The target is a tetratricopeptide repeat-containing protein from Imperialibacter.

Target sequence: MRNSVKRTLVAGVMSLSLIGMTNLVWAAGPKEKNESRAVQKAREMVEESAYHDWKTLAKAAERCIVIDKNLKEAYDWLSMSIDLNEAVYNLTVLGDYYLKNDLPVKAMNTYLKALGKGRSEIEDFDGRELESKVWVVRNIIYP

Starting minibinder sequence: GELERRVKAKAARAVAFLRENPRDDGFLQDFFRKLRQFLDGEPPKLDLEAIGLFIELTIERYARELAAEARRQ

Backbone model:
């Protein structure tokens, strides 16, 4: 099978969404007590990213989702990421989010949407990771 | 609609394929039953686009297994 080559990561200098980012910076207020360093790092990634950086938003969300922390804020970043550019990567992270929230039917629909998008839009798309996620969730829904 | 018709046509082709290539495999037998229920109008748990792709994924996997078995002859 053929492999896809992915390019990622945009390092931002400063967000230019003045009203939203000004309020966010000012209201990026008190962190939760005993908040993990991983969550703090994810928030720093978002704050330092360029606006329109859908990849960094999804990566920050994924960091939180993987450790099952800060899921409300992670979902907000993920939603913004998808609104900017609906892609295989951020749809996959959304599936992971639904699974962490014990919503396996939504996870399944989302993983299959991501897989379909990759197969239709990317030449030589390697869907093996998504297929594996589909089989895992299928066994949860239909034991 | 048009999506539903296309997905049901895909399901009907999958049913035909499984009838031509029967297997004593609990997963495939359950899948076959669910396909027939879908064709009979039972509401599915998944979105129509998701069902269509899941059918493709399942049939592709089974077809690969059949091809591999034929080569081991």

All structures and binding effects described here come from computation rather than measurement.

## Ala50→Ile

The binder's Ala50, in helix 3, rests against target Asn109 and Leu112. Is Ala50→Ile harmful or helpful to the complex? Very harmful, the prediction says. The mutant cannot be placed reliably on the target, perhaps because a branched side chain is too bulky for the space alanine fills.

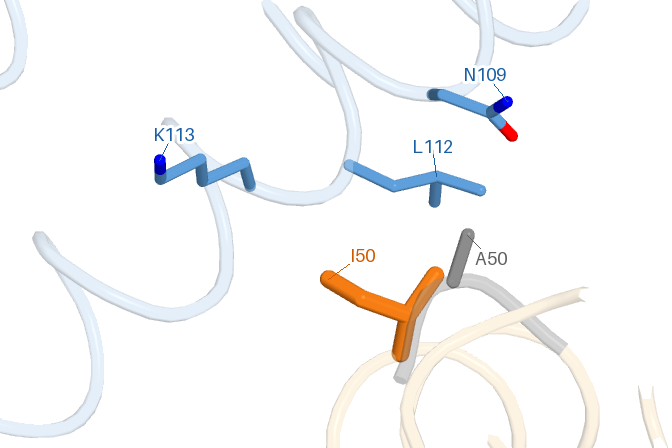
Ala50→Ile beside target Asn109, Leu112 and Lys113, with the old side chain gray, the new one orange and target residues blue. Each close-up shows one of several predicted models, with close polar atoms joined by dashes; the text counts only contacts that most of the models share.

## Asp30→Lys

Asp30, in the binder's helix 2, forms a salt bridge with target Arg138. Would an Asp30→Lys mutant lose its grip? No, its predicted grip tightens greatly, and it becomes the parent, the design that later mutants must beat.

Lysine hydrogen-bonds to the backbone of target Pro143, while binder Phe54 loses target Met108 and binder Arg61 nears the like-charged target Arg138. Pro143 ends the target chain, so an acid may have been unwelcome near its terminal carboxylate, despite the salt bridge.

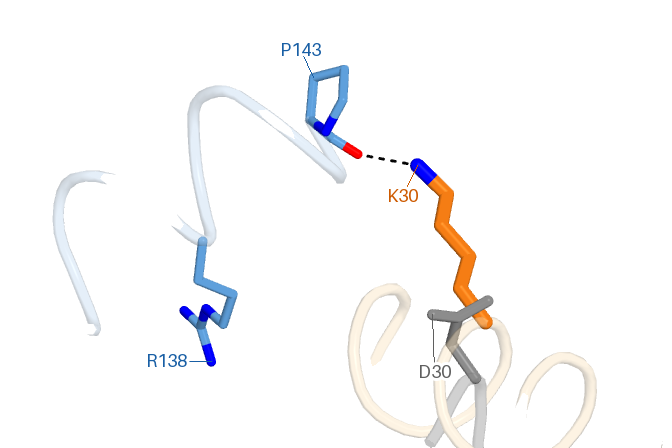
Asp30→Lys with target Arg138 and Pro143.

## Thr58→Lys

Thr58, in helix 3, only grazes target Trp135. Can you order Thr58→Lys without worrying about losing binding? No, binding is expected to drop sharply. Lysine does lie against the tryptophan, but binder Glu56 loses its salt bridge to target Arg119. A long, charged side chain may be costly to tuck beside this ring.

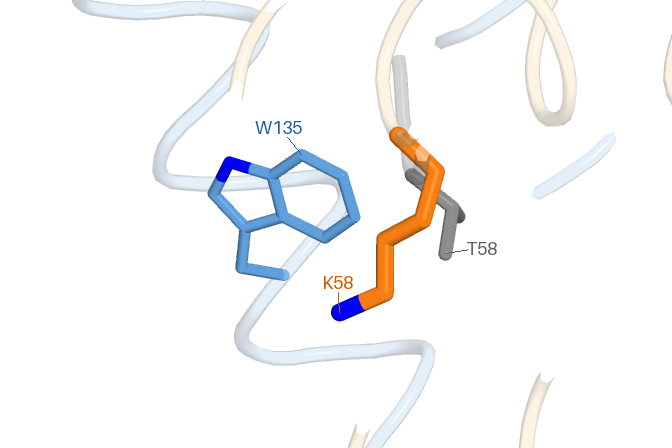
Thr58→Lys beside target Trp135.

## Leu46→Val

Leu46, in the loop before helix 3, touches target Met108 and Asn109. Does Leu46→Val hurt binding? Yes, predicted binding suffers badly, and no convincing bound arrangement emerges. Valine is also hydrophobic, but it is shorter and probably cannot fill the same space.

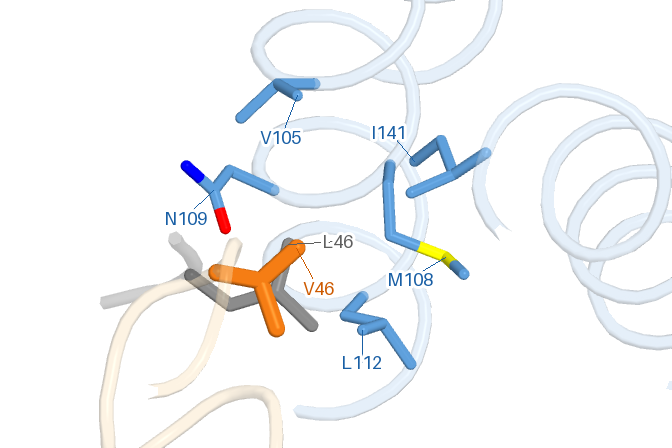
Leu46→Val among target Val105, Met108, Asn109, Leu112 and Ile141.

## Glu56→Arg

Glu56, in helix 3, pairs with the positive charge of target Arg119. If the binder carried Glu56→Arg, would binding get stronger? No, it is predicted to weaken greatly. Two arginines now sit close together, and binder Leu53 loses contact with Arg119. Repulsion is the likely cause.

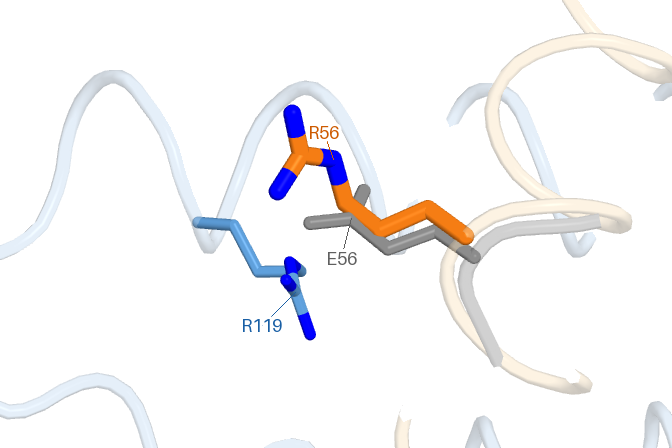
Glu56→Arg beside target Arg119.

## Phe54→His

Phe54, in helix 3, nestles among target Leu112, Val134 and Arg138. With Phe54→His, would the binder hold on more firmly? No, far less firmly in the prediction, which yields no trustworthy complex. Histidine's smaller, more polar ring is probably a poor match for this largely oily patch.

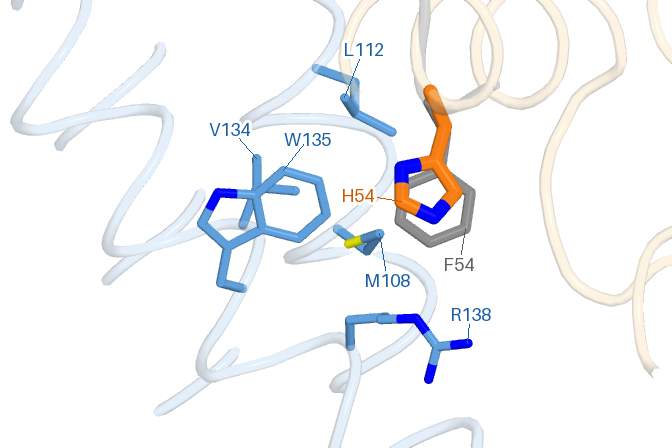
Phe54→His among target Met108, Leu112, Val134, Trp135 and Arg138.

## Lys30→Thr/Thr58→Val

The parent's Lys30 hydrogen-bonds to the backbone of target Pro143, and its Thr58 brushes target Trp135. Is Lys30→Thr/Thr58→Val harmful or helpful? It is predicted to help, and both mutations carry forward.

Thr30 only skims target Tyr142 and Pro143, while Val58 settles against Trp135. Binder Phe27 gains contact with Trp135 as binder Leu57 loses it, and binder Phe54 reaches Tyr142. Arg61 also moves clear of target Arg138. Trading a hydroxyl for a methyl at position 58 plausibly suits the tryptophan, but neither mutation can take the credit alone.

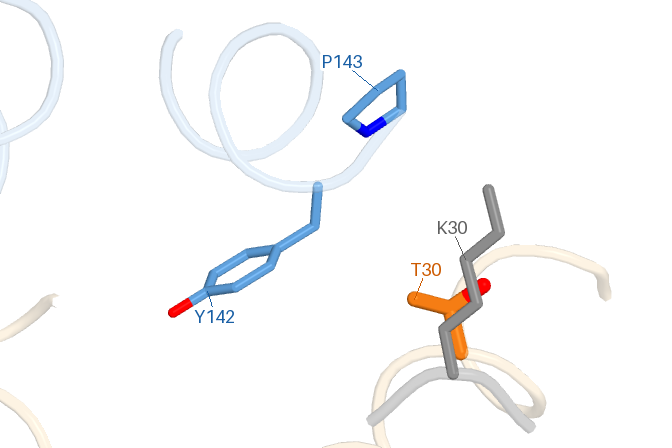
Lys30→Thr with target Tyr142 and Pro143.

## Glu60→Arg

Glu60, in helix 3, makes its own salt bridge to target Arg119. Would Glu60→Arg loosen the binder's grip? Yes, the computed grip loosens dramatically. The binder docks differently, with Arg60 hydrogen-bonding to target Ser49 and the backbone of target Val46, Ala50 and Tyr51. These contacts probably reflect a binder displaced by repulsion from Arg119.

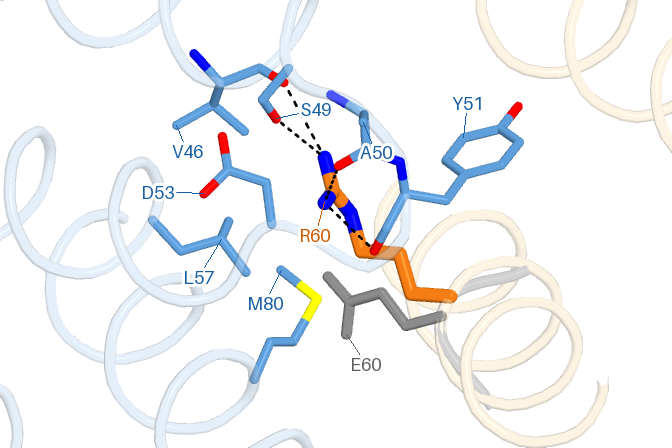
Glu60→Arg, with the old binder laid onto the new pose, near target residues including Val46, Ser49, Ala50 and Tyr51.

## Ala50→Ile/Arg61→Ile

In helix 3, Ala50 meets target Asn109 and Leu112, and Arg61 lies against target Trp135. Is Ala50→Ile/Arg61→Ile safe to order? No, predicted binding falls steeply.

Ile50 touches target Leu112 and Lys113, Ile61 stays on Trp135, and binder Glu56 loses its salt bridge. Ala50→Ile was damaging alone in the starting design, so crowding there is the main suspect, though the effect of Ile61 remains unknown.

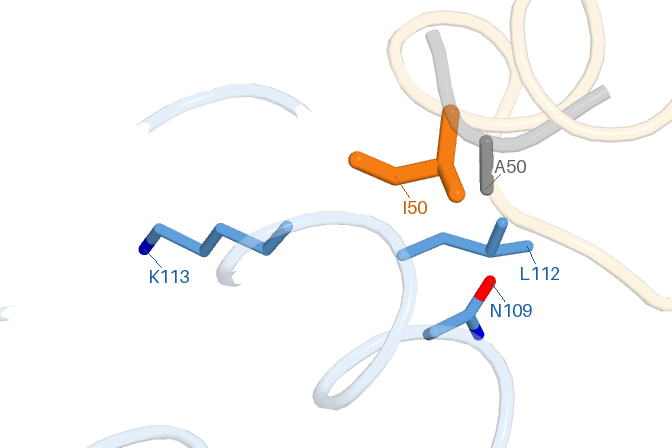
Ala50→Ile with target Asn109, Leu112 and Lys113.

## Phe54→Tyr

The parent's Phe54 now contacts target Leu112, Val134, Arg138 and Tyr142. Does Phe54→Tyr hurt? No, modelled binding is essentially unchanged, and the parent stays. The new ring trades Tyr142 for target Met108 and keeps its other partners. Set beside the histidine result, this suggests that a six-membered aromatic ring matters and an added hydroxyl is tolerated.

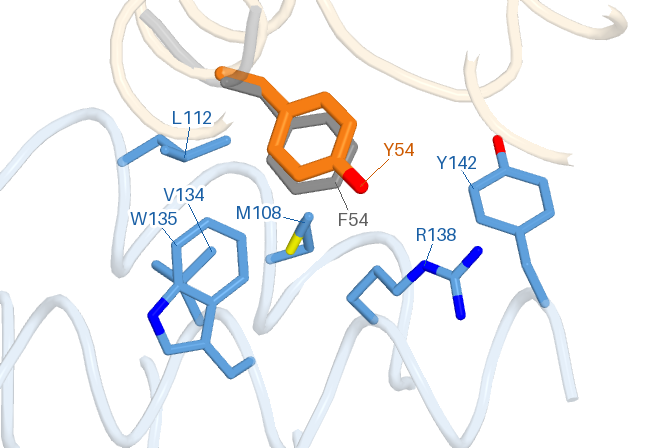
Phe54→Tyr among target Met108, Leu112, Val134, Trp135, Arg138 and Tyr142.

## Val58→Phe/Arg61→Phe

Binder Val58 and Arg61 both lean on target Trp135. Would Val58→Phe/Arg61→Phe strengthen binding? No, it is computed to be much weaker. Both new rings touch Trp135, and binder Phe54 shifts onto it too, leaving target Tyr142. So much bulk may crowd the tryptophan, although either mutation could be responsible.

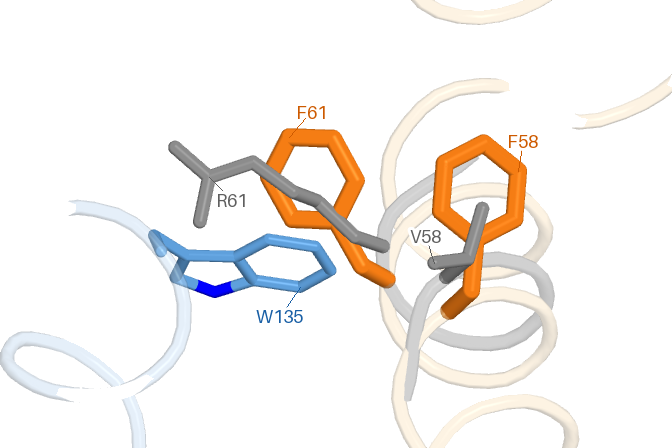
Val58→Phe/Arg61→Phe around target Trp135.

## Ile51→Phe

Ile51, in helix 3, has no consistent contact with the target. With Ile51→Phe, would the binder hold on more firmly? Yes, its predicted hold is firmer, and this mutant becomes the parent.

Phe51 only brushes target Tyr142, but binder Asp47 gains a hydrogen bond to target Asn109. Meanwhile, binder Leu53 and Glu56 let go of target Arg119, and binder Glu60 nears the like-charged target Glu131. The ring may subtly reseat the binder, but these mixed changes don't clearly explain the gain.

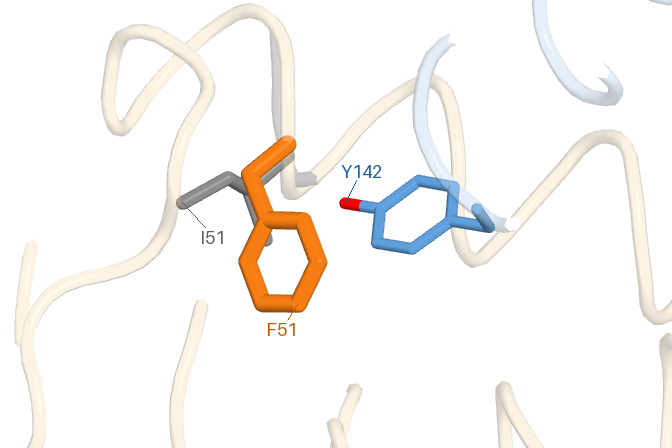
Ile51→Phe beside target Tyr142.

## Leu46→Ile

In this parent, the loop's Leu46 sits against target Met108. Is Leu46→Ile harmful or helpful? Neither, as the prediction is roughly neutral, so leucine stays. Isoleucine keeps the Met108 contact, though binder Ala50 loses target Asn109. Isoleucine branches like valine but matches leucine in size, suggesting that valine's problem was being too small.

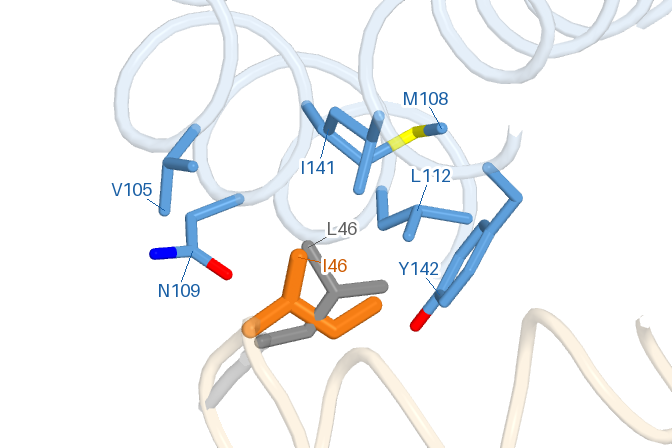
Leu46→Ile among target Val105, Met108, Asn109, Leu112, Ile141 and Tyr142.

## Glu60→Trp

Binder Glu60 bridges to target Arg119 while lying near target Glu131. Would a Glu60→Trp mutant lose grip? Yes, its modelled grip is far looser. Tryptophan finds no steady partner on the target. Both replacements at this position remove the salt bridge, which seems worth more than any repulsion from Glu131 costs.

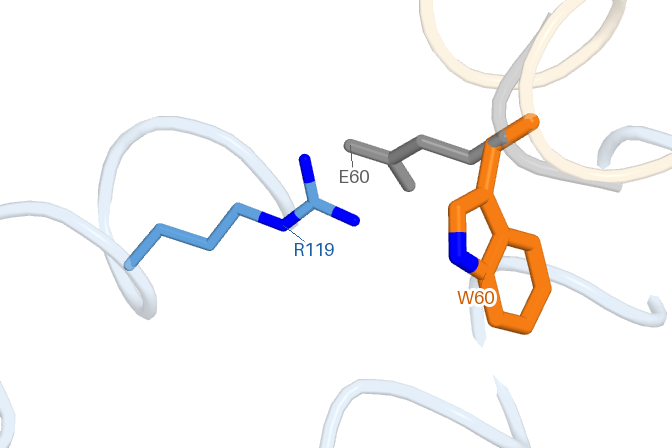
Glu60→Trp with target Arg119.

## Val58→Ala

Binder Val58 rests on target Trp135. Can you order Val58→Ala without fear of losing binding? Yes, binding is expected to hold steady, though the parent keeps valine. Alanine still reaches the tryptophan, so a small nonpolar side chain appears to be enough.

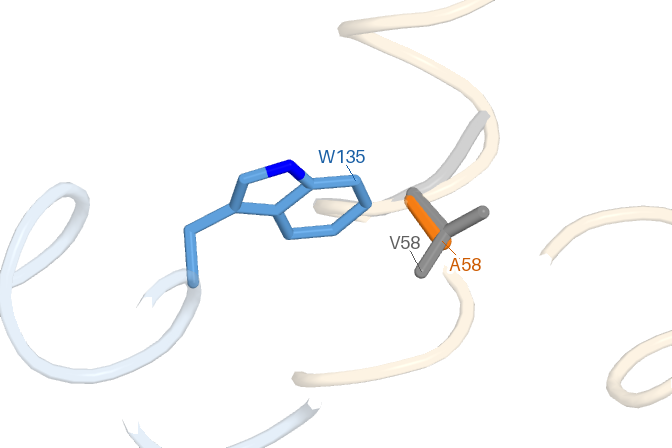
Val58→Ala beside target Trp135.

## Asp47→Thr

Asp47, in the binder's loop, lies against target Asn109 and hydrogen-bonds to it through both backbone and side chain. Does Asp47→Thr hurt binding? No, the prediction hardly moves, and the parent is retained. Only the backbone hydrogen bond survives, suggesting that the side chain adds little.

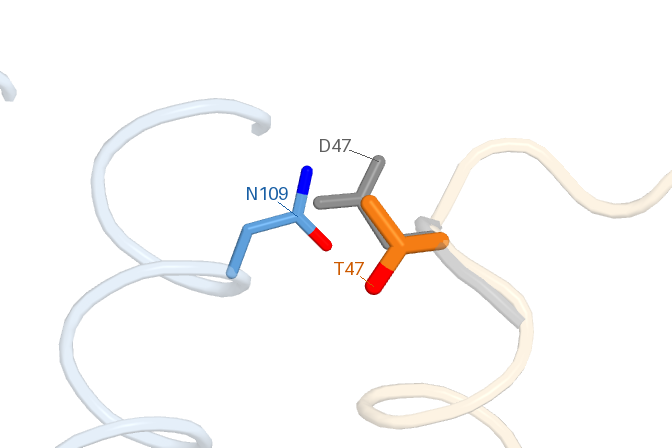
Asp47→Thr beside target Asn109.

## Lys45→Gly

Lys45, in the same loop, hydrogen-bonds to the backbone of target Ile141. If the binder carried Lys45→Gly, would it bind more strongly? No, predicted binding stays about the same, and lysine remains. Glycine makes only glancing contact with target Val105, but binder Thr30 and Phe31 meet target Tyr142, and binder Leu46 reaches target Asn109. Those contacts may offset the lost bond, or it may have mattered little.

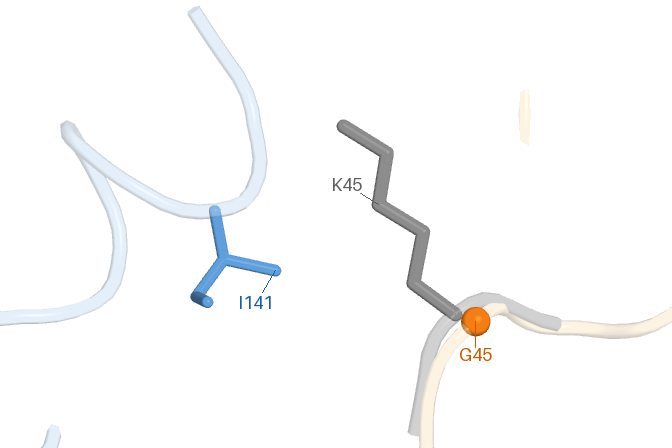
Lys45→Gly with target Ile141.

## Leu53→Met

Leu53, in helix 3, presses against target Leu112 and Leu115. Would Leu53→Met give a firmer hold? No, the computed hold is about as firm as before, so the parent stands. Methionine keeps both contacts and adds target Gly116. Either hydrophobic side chain seems to cover this patch adequately.

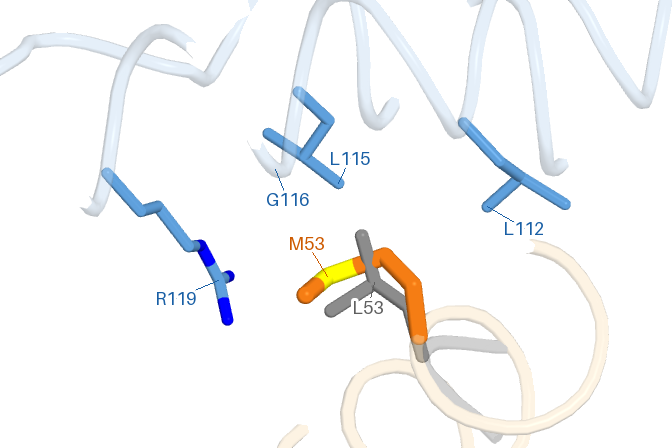
Leu53→Met among target Leu112, Leu115, Gly116 and Arg119.

## Gln37→Glu/Asp47→Glu

Gln37, in helix 2, makes no lasting target contact, while the loop's Asp47 hydrogen-bonds to target Asn109. Is Gln37→Glu/Asp47→Glu harmful or helpful? It is predicted to be roughly neutral, and neither mutation is kept. Glu37 finds no partner either. Glu47 still touches Asn109 and keeps the backbone hydrogen bond, again suggesting that the side-chain bond is dispensable.

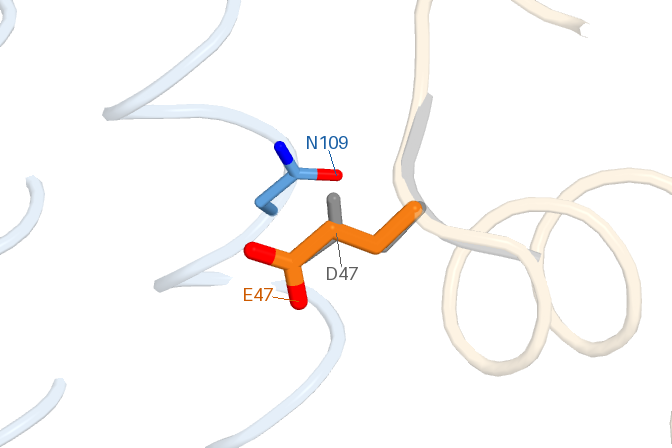
Asp47→Glu beside target Asn109.

## What this target wants

The best design of the series carries Asp30→Thr/Ile51→Phe/Thr58→Val relative to the start. It is predicted to bind far better, with a confidently modelled interface.

Its sequence: GELERRVKAKAARAVAFLRENPRDDGFLQTFFRKLRQFLDGEPPKLDLEAFGLFIELVIERYARELAAEARRQ

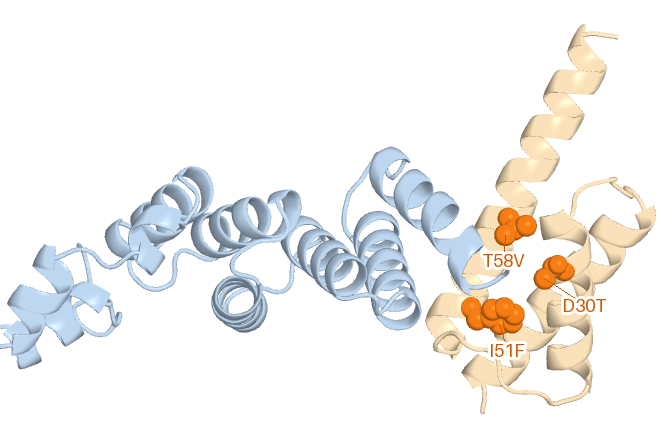
The whole final complex, with the target pale blue, the binder pale orange and side chains that differ from the start as orange spheres.

The predictions favor a hydrophobic face on binder helix 3, matched in size to the target's surface. That means a small Ala50 against target Asn109 and Leu112, leucine or methionine at 53 against target Leu112 and Leu115, and phenylalanine or tyrosine at 54 by target Val134 and Arg138. Valine or alanine suits position 58, which joins binder Phe27, Arg61 and Tyr62 around target Trp135. Phenylalanine is preferred to isoleucine at 51, despite little direct contact.

In the binder's loop, they favor leucine or isoleucine at 46 against target Met108. Positions 45 and 47 are more forgiving, and every variant at 47 keeps the backbone hydrogen bond to target Asn109. The salt bridge that appears worth protecting joins binder Glu60 to target Arg119. Position 30 does better without its aspartate, whether as lysine or as threonine alongside Val58.

The predictions argue against arginine at binder positions 56 or 60, tryptophan at 60, isoleucine at 50, valine at 46, histidine at 54, lysine at 58, and paired phenylalanines at 58 and 61.